Engineer: A tryptophan sits on a strand amid this site's aromatic residues. Whose is it, and how far can we trust the picture?

Analyst: It belongs to the target, a DUF3224 domain-containing protein from Glaciecola sp. All structures and outcomes here are model predictions, plausible but never measured.

Engineer: The target sequence is MNEFTITGWDESTHKEQDNIKLSHASVTQSYVGILEGAAEISYQMVYTDKTKASYIGTERFEGTIDGRVGSVMFVHRGTYANGKVTSNFEVVPDTGTGELKGILGKGKFASGESQSVSYTFDYDL

Our starting 83-residue minibinder is DDDDDDDDDDDLIYMLINLIRRFPGDEDRQRYRELVARVVRLKRDGDLSDDIKDKLEQLYRAFKFFGGMPPSTFIRLLEAIIR

Modelled complex:
Amino acid sequence: MNEFTITGWDESTHKEQDNIKLSHASVTQSYVGILEGAAEISYQMVYTDKTKASYIGTERFEGTIDGRVGSVMFVHRGTYANGKVTSNFEVVPDTGTGELKGILGKGKFASGESQSVSYTFDYDL
Amino acid sequence: DDDDDDDDDDDLIYMLINLIRRFPGDEDRQRYRELVARVVRLKRDGDLSDDIKDKLEQLYRAFKFFGGMPPSTFIRLLEAIIR
Repeated sequence: MNEFTITGWDESTHKEQDNIKLSHASVTQSYVGILEGAAEISYQMVYTDKTKASYIGTERFEGTIDGRVGSVMFVHRGTYANGKVTSNFEVVPDTGTGELKGILGKGKFASGESQSVSYTFDYDL
Repeated sequence: DDDDDDDDDDDLIYMLINLIRRFPGDEDRQRYRELVARVVRLKRDGDLSDDIKDKLEQLYRAFKFFGGMPPSTFIRLLEAIIR
């Protein structure tokens, strides 16, 4: 099973005008499955009302991917609408270190009311 | 401060109270009740600042809607905001 849990969430409103809110969230999370380890994520979130948001993020993962030790950066793009989050993420080329050097890949997750989030990740090395 | 803050504070407190049913263990539920009681006291003492309110609302949204946050993590992060 491929899952992560959020271990930290610190969000601040940067600007709010005309019912549009820009916020930044510093998030930490822990992975099990294909990814094993921990990550720090920075999301920039745009809320257009209480029910809708779009966000982008950058993530630094450190641990193992299929047992290969190293770190890698991901970029995220996601939306929140109708009580559901959907996200896609992919490896930033040339950011793999150690045994992850040269890695490329893409993944997804969707979440709602749950204690952990399932993810997919398909990669080439 | 100058706006009708009591209504907004009451809305936040009601949202937090309604989460009590989301905690499966008796220990976590009791700890959460203590934290909500602290928020109520902060409001009564005039110490529930806009910054604290914003942080609580943001954490509530992350827990309830983004997902992936265990209840024990939510409790720990909530405690860090208010003390």

Taking that as the reference, is binding better after F65V+G68H?

Analyst: No, it's predicted to be far worse. In helix 3, the binder's Val65 still meets target Tyr80. In the following loop, His68 keeps glycine's backbone hydrogen bond to target Ile6 but loses the one to Ser114. A side chain may crowd this turn, though either substitution could be responsible.

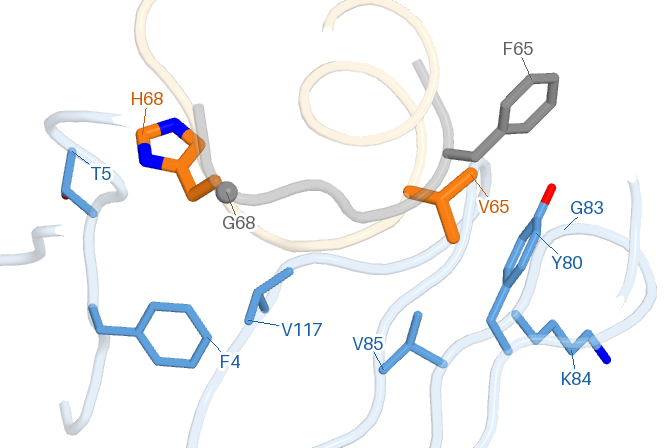
F65V+G68H near target Thr5 and Tyr80, with old side chains gray, new ones orange and target residues blue. Here and below, any dashes link polar atoms that lie close in one sampled model; the discussion ignores those that don't recur across predictions.

Engineer: Is F66L+L77G neutral for binding?

Analyst: No, it's predicted to be detrimental. The binder's Phe66, in helix 3, nestles among target Ile6, Trp9, Tyr43, Tyr55, Val85 and Phe109. Leucine reaches only Trp9 and Tyr80, while glycine in helix 4 gives up Leu77's contact with target Gly8. Both losses may matter.

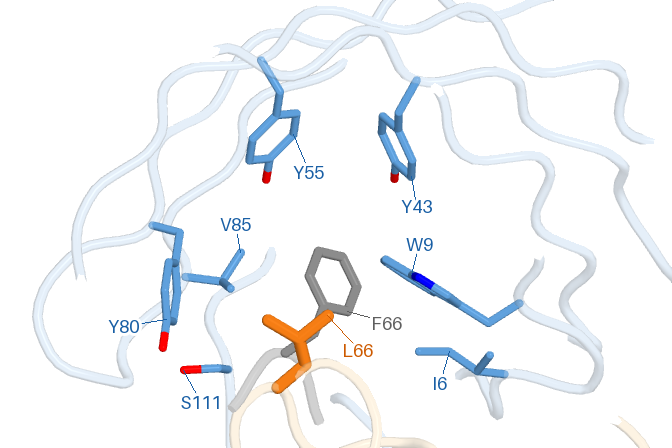
F66L among target Trp9, Tyr43, Tyr80 and Val85.

Engineer: K55R+F65Y: keep or toss?

Analyst: Toss; modelled binding worsens. In helix 3, the binder's Arg55 retains lysine's salt bridge to target Asp10 but drops its hydrogen bonds to Ser12 and the Glu11 backbone. Tyr65 still rests on target Tyr80, so the missing bonds are a plausible cause.

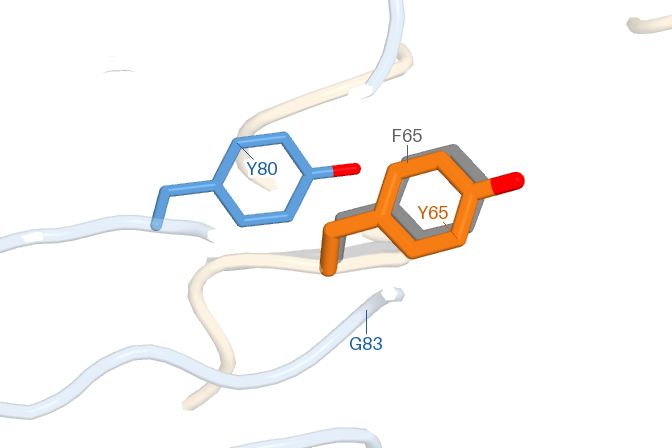
F65Y beside target Tyr80 and Gly83.

Engineer: Does F65M+F66W+R76M improve binding?

Analyst: No, the prediction is worse. The binder's Met65 stays on target Tyr80. Trp66 picks up target Met45 but misses Ile6 and Phe109, so a larger ring needn't fit better. Met76, in helix 4, cannot make arginine's hydrogen bond to the target's Thr7 backbone.

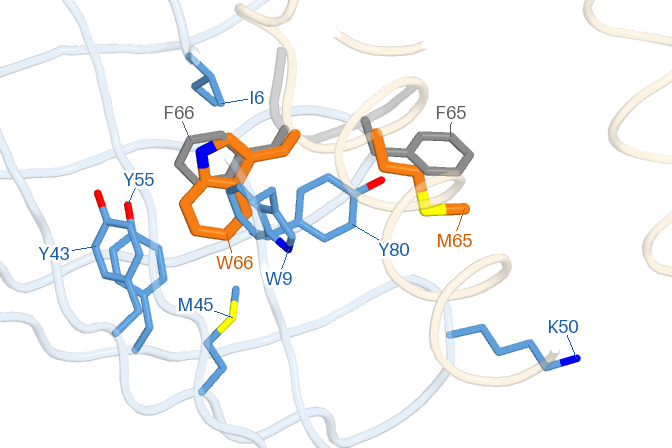
F66W+F65M near target Trp9, Met45 and Tyr80.

Engineer: Is R22Q+Q58I+M69A a neutral change?

Analyst: No, it's predicted to be severely detrimental, and the mutant has no reliable placement. In the reference, binder Arg22 grazes target Glu113, Gln58 hydrogen-bonds to Thr13, and Met69 lies against Ile6. Isoleucine cannot make that bond and alanine offers less surface, but the cause remains uncertain.

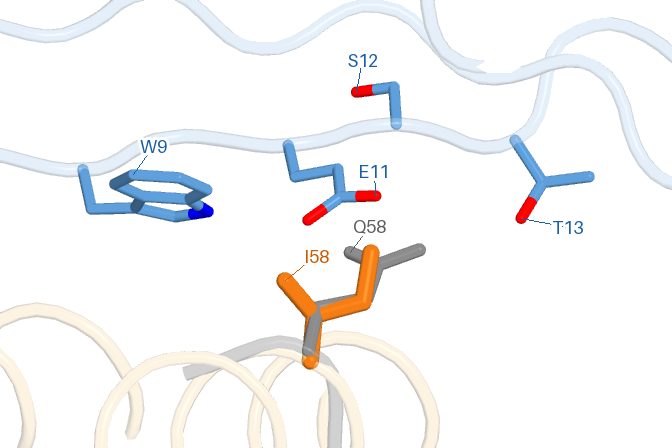
Q58I laid onto the earlier design's pose, near target Glu11 and Thr13.

Engineer: Keep or toss R22Y+M69L+P71H?

Analyst: Toss; expected binding falls sharply. The binder's Tyr22 has no lasting target contact, Leu69 still meets target Ile6, and His71 adds hydrogen bonds to target Gln115. The contacts don't explain such a drop; perhaps proline helps shape the start of helix 4.

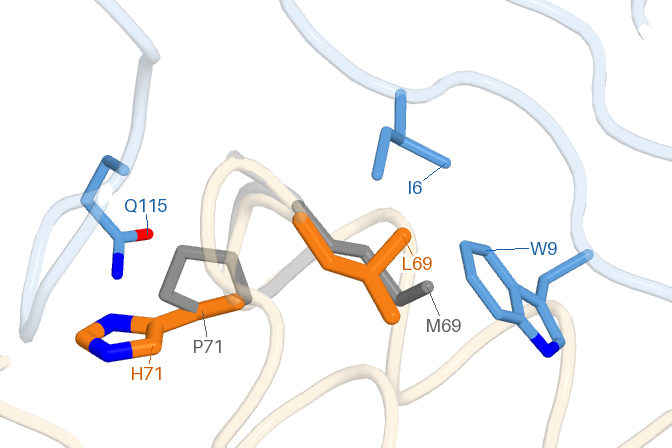
M69L+P71H beside target Ile6, Trp9 and Gln115.

Engineer: Is binding better after F66Y+G68W?

Analyst: No, it's predicted to be much worse, with no trustworthy bound arrangement. The binder gains a hydroxyl where Phe66 fills a largely hydrophobic pocket, and a bulky ring where Gly68 pairs with the target backbone. Either could disrupt the fit.

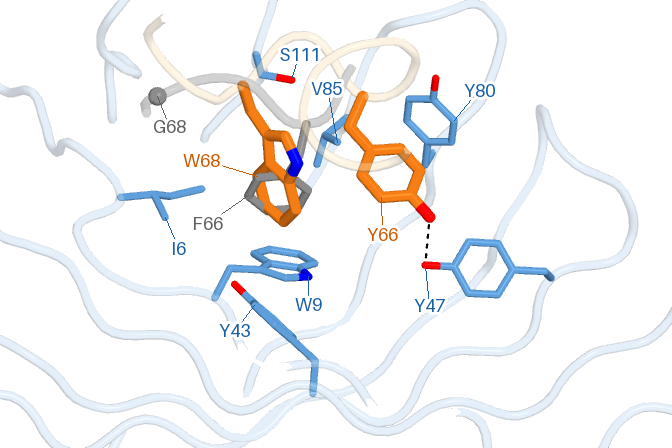
F66Y+G68W near target Ile6, Trp9 and Tyr43.

Engineer: Is R61D+F66L neutral?

Analyst: No, it's strongly detrimental in the model, which cannot place the binder confidently. The binder's Arg61, in helix 3, forms a salt bridge with target Glu11 and leans on Tyr47. Aspartate might repel Glu11, while leucine removes the pocket's aromatic ring.

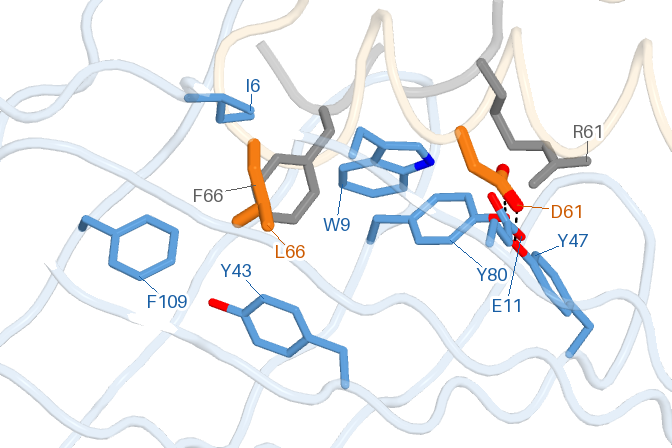
F66L+R61D near target Trp9, Glu11 and Tyr47.

Engineer: R61F+F66I: keep or toss?

Analyst: Toss; predicted binding worsens. The binder's Phe61 trades the salt bridge for packing on target Tyr47, Thr51, Ala53 and Tyr80. Ile66 retains only Trp9 and Val85 of the pocket's side chains. The pair doesn't tell us what each costs.

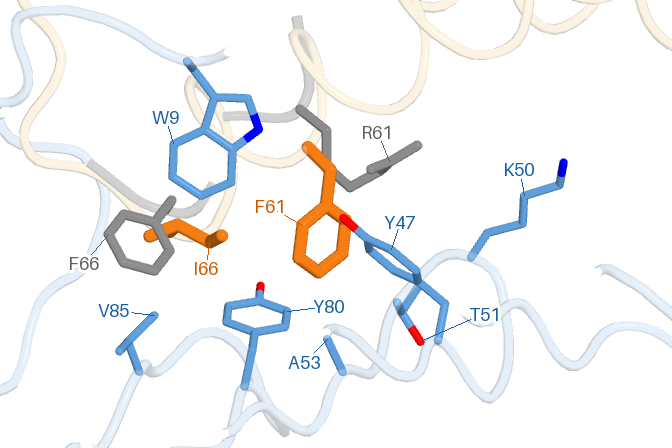
F66I+R61F near target Trp9, Tyr47, Tyr80 and Val85.

Engineer: Is binding better after D2I+Q58N?

Analyst: Better, yes, by prediction, so this mutant becomes the reference. Binder position 2 stays clear of the target. In helix 3, the shorter Asn58 hydrogen-bonds to target Lys21 and the Glu11 backbone, while binder Asp54 takes over Gln58's partner, Thr13. That network may explain the gain, though Q58N isn't isolated.

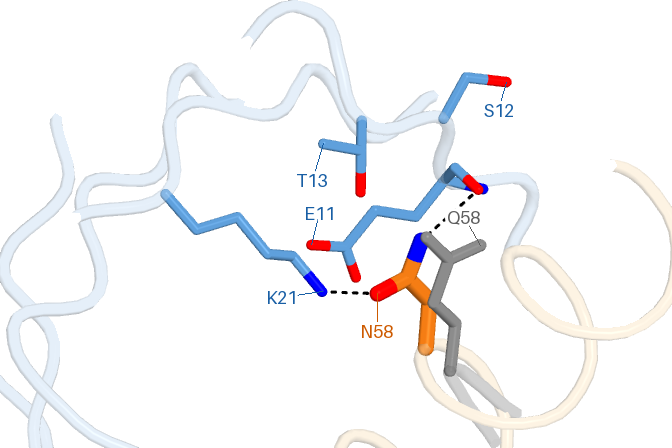
Q58N among target Glu11, Thr13 and Lys21.

Engineer: Is R61H+F66M neutral?

Analyst: Yes, about neutral in the model, so the reference stands. In it, binder Arg61 has lost its salt bridge but remains near the target's positive Lys21; histidine merely brushes Lys50. Met66 touches target Trp9, Tyr80 and Val85. Reduced repulsion might offset the thinner packing.

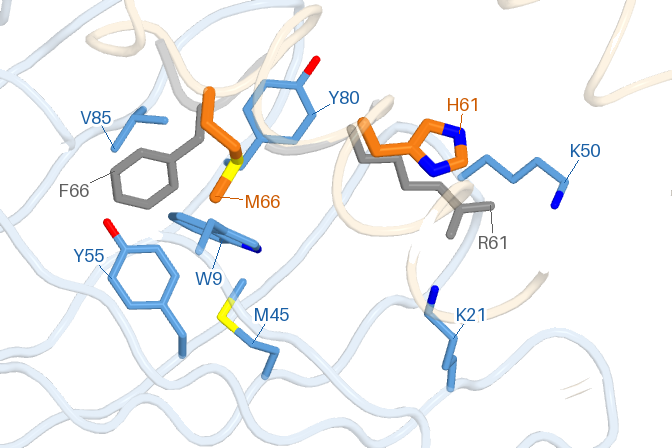
F66M+R61H near target Trp9, Lys21, Lys50 and Val85.

Engineer: Keep or toss D54S+K55T+F65L?

Analyst: Toss; computed binding worsens. The binder's Ser54 loses aspartate's hydrogen bonds to target Thr13, and Thr55 loses lysine's links to Asp10 and Ser12. Leu65 still meets target Tyr80, which suggests the polar losses matter.

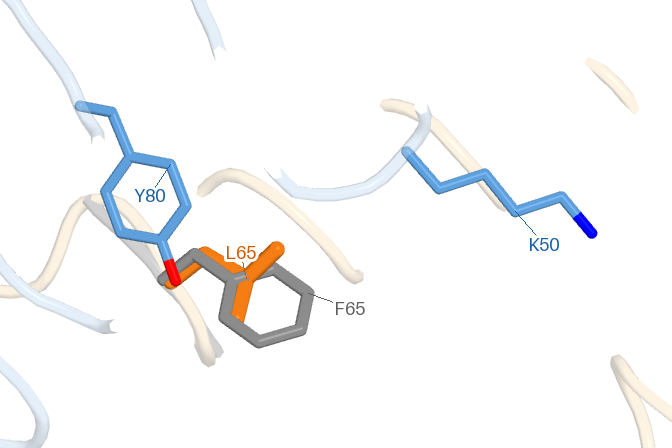
F65L beside target Lys50 and Tyr80.

Engineer: Does R22K+R61W+A62Y bind better?

Analyst: No, it's expected to bind worse. The binder's Lys22 forms a salt bridge with target Glu113, Trp61 spreads over Tyr47 and Tyr80, and Tyr62 reaches beyond Trp9 to Ile6 and Val27. Yet binder residues 54, 55 and 58 lose hydrogen bonds, perhaps because the added bulk shifts helix 3.

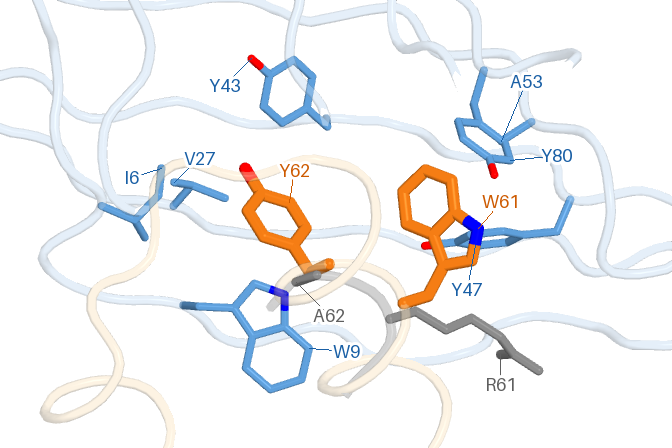
R61W+A62Y near target Ile6, Trp9, Tyr47 and Tyr80.

Engineer: Is R61F+F65H+I81K neutral?

Analyst: No, it's predicted to be beneficial, and this mutant becomes the reference. The binder's Phe61 removes the positive charge near target Lys21 and packs against Tyr47 and Tyr80. His65 adds a hydrogen bond to Tyr80. At helix 4's end, where isoleucine made no stable contact, Lys81 forms a salt bridge with target Asp10 and hydrogen-bonds to the Trp9 backbone. All could contribute.

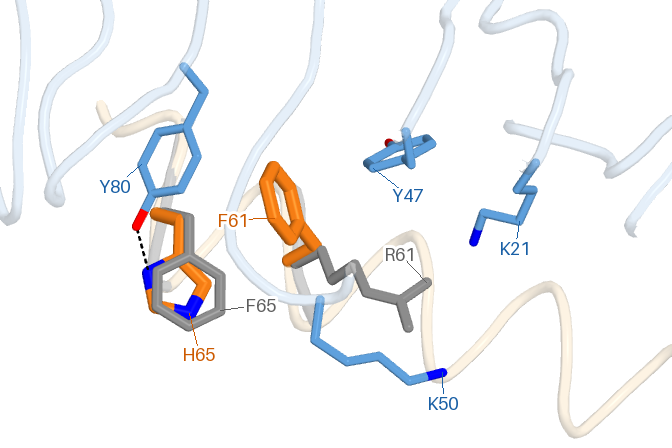
F65H+R61F near target Lys21, Tyr47 and Tyr80.

Engineer: L19A+P70T+L77N: keep or toss?

Analyst: Either; predicted binding hardly moves, so the reference stays. Binder position 19 is off the interface, and Thr70 loses proline's contact with target Thr5. Asn77 still covers target Gly8 and adds hydrogen bonds to the Thr7 and Trp9 backbone. Gains and losses may cancel.

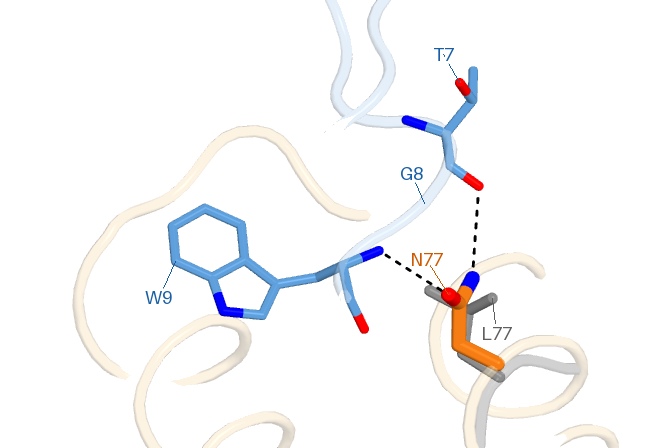
L77N beside target Thr7, Gly8 and Trp9.

Engineer: Is binding better after D51H+F63Y+T73A?

Analyst: Not better; essentially unchanged in the model. Binder positions 51 and 63 don't engage the target before or after. Ala73, in helix 4, gives up threonine's packing on target Thr7 and just grazes Ile6, suggesting that packing is dispensable.

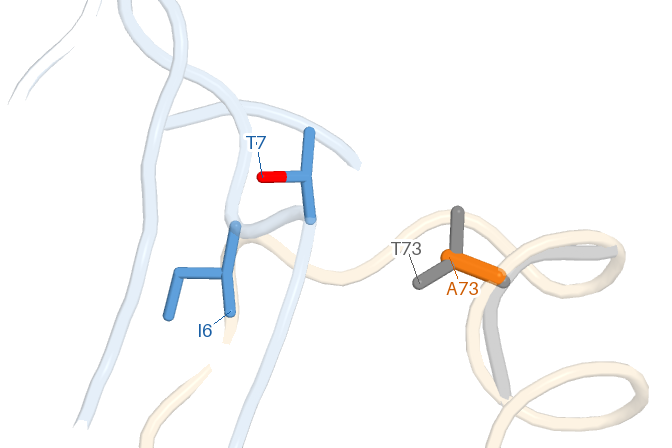
T73A beside target Ile6 and Thr7.

Engineer: Is D51H+L77N neutral?

Analyst: Yes, predicted to be roughly neutral. The binder's His51 only skims target Ser12, and Asn77 again bonds to the Thr7 and Trp9 backbone. Those bonds may simply repay the cost of stripping water from the amide, and binder Lys64 also loses its salt bridge to target Glu113.

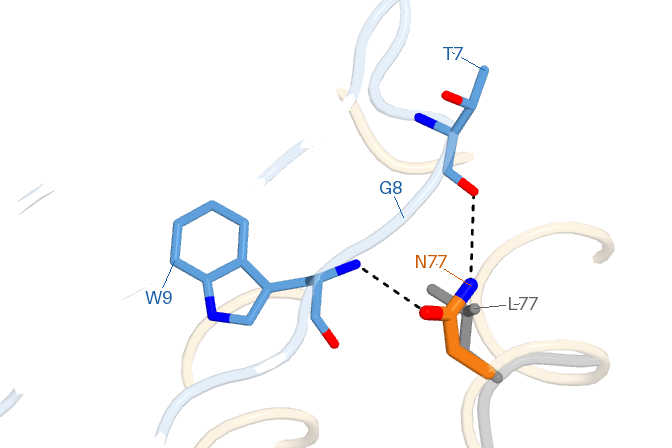
L77N against target Thr7, Gly8 and Trp9.

Engineer: Keep or toss F66I+P70T?

Analyst: Either; expected binding is about the same, and the reference stays. The binder's Ile66 touches target Trp9, Tyr80 and Val85 but loses the rest of the pocket and the backbone hydrogen bond to Ser111. Thr70 again leaves target Thr5. The contacts don't explain this tolerance.

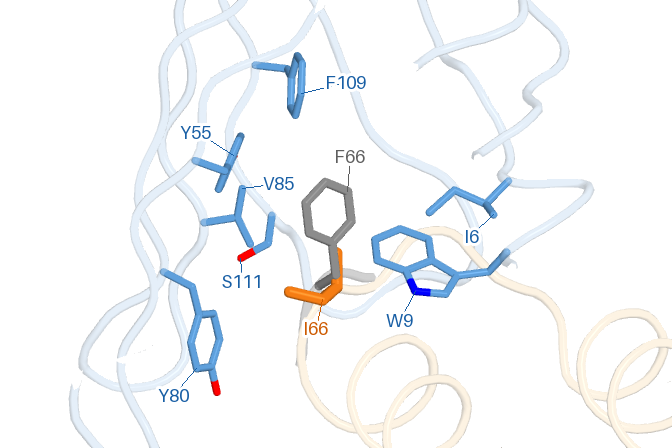
F66I among target Trp9, Tyr55, Val85 and Phe109.

Engineer: Which design comes out best, then?

Analyst: The one carrying D2I+Q58N+R61F+F65H+I81K, with a confidently modelled interface and better predicted binding than the start: DIDDDDDDDDDLIYMLINLIRRFPGDEDRQRYRELVARVVRLKRDGDLSDDIKDKLENLYFAFKHFGGMPPSTFIRLLEAKIR

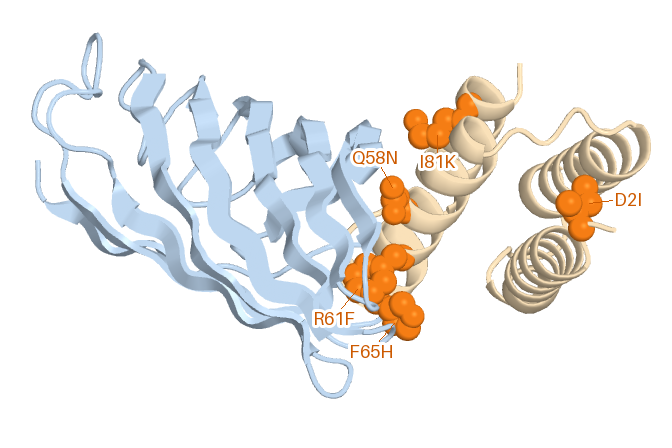
The final complex, with the target pale blue, the binder pale orange and side chains that differ from the start as orange spheres.

Engineer: What does this target want from a binder?

Analyst: The predictions favor a hydrophobic side chain at binder position 66, against target Trp9 and Val85. Phenylalanine reaches most of the pocket, though methionine and isoleucine are tolerated in some combinations. Beside it, they favor Phe61 and His65 against the target's Tyr47 and Tyr80 patch.

Along the target strand from Trp9 to Thr13, they favor polar partners: binder Asp54 for Thr13, Asn58 for the Glu11 backbone and nearby Lys21, and Lys55 and Lys81 for Asp10. Binder positions 70, 73 and 77 look more forgiving.

They disfavor mutants that put bulk at binder Gly68 or Ala62, replace Met69 or Pro71, or strip out that polar network. Since substitutions always come in groups, each single-position preference is an inference.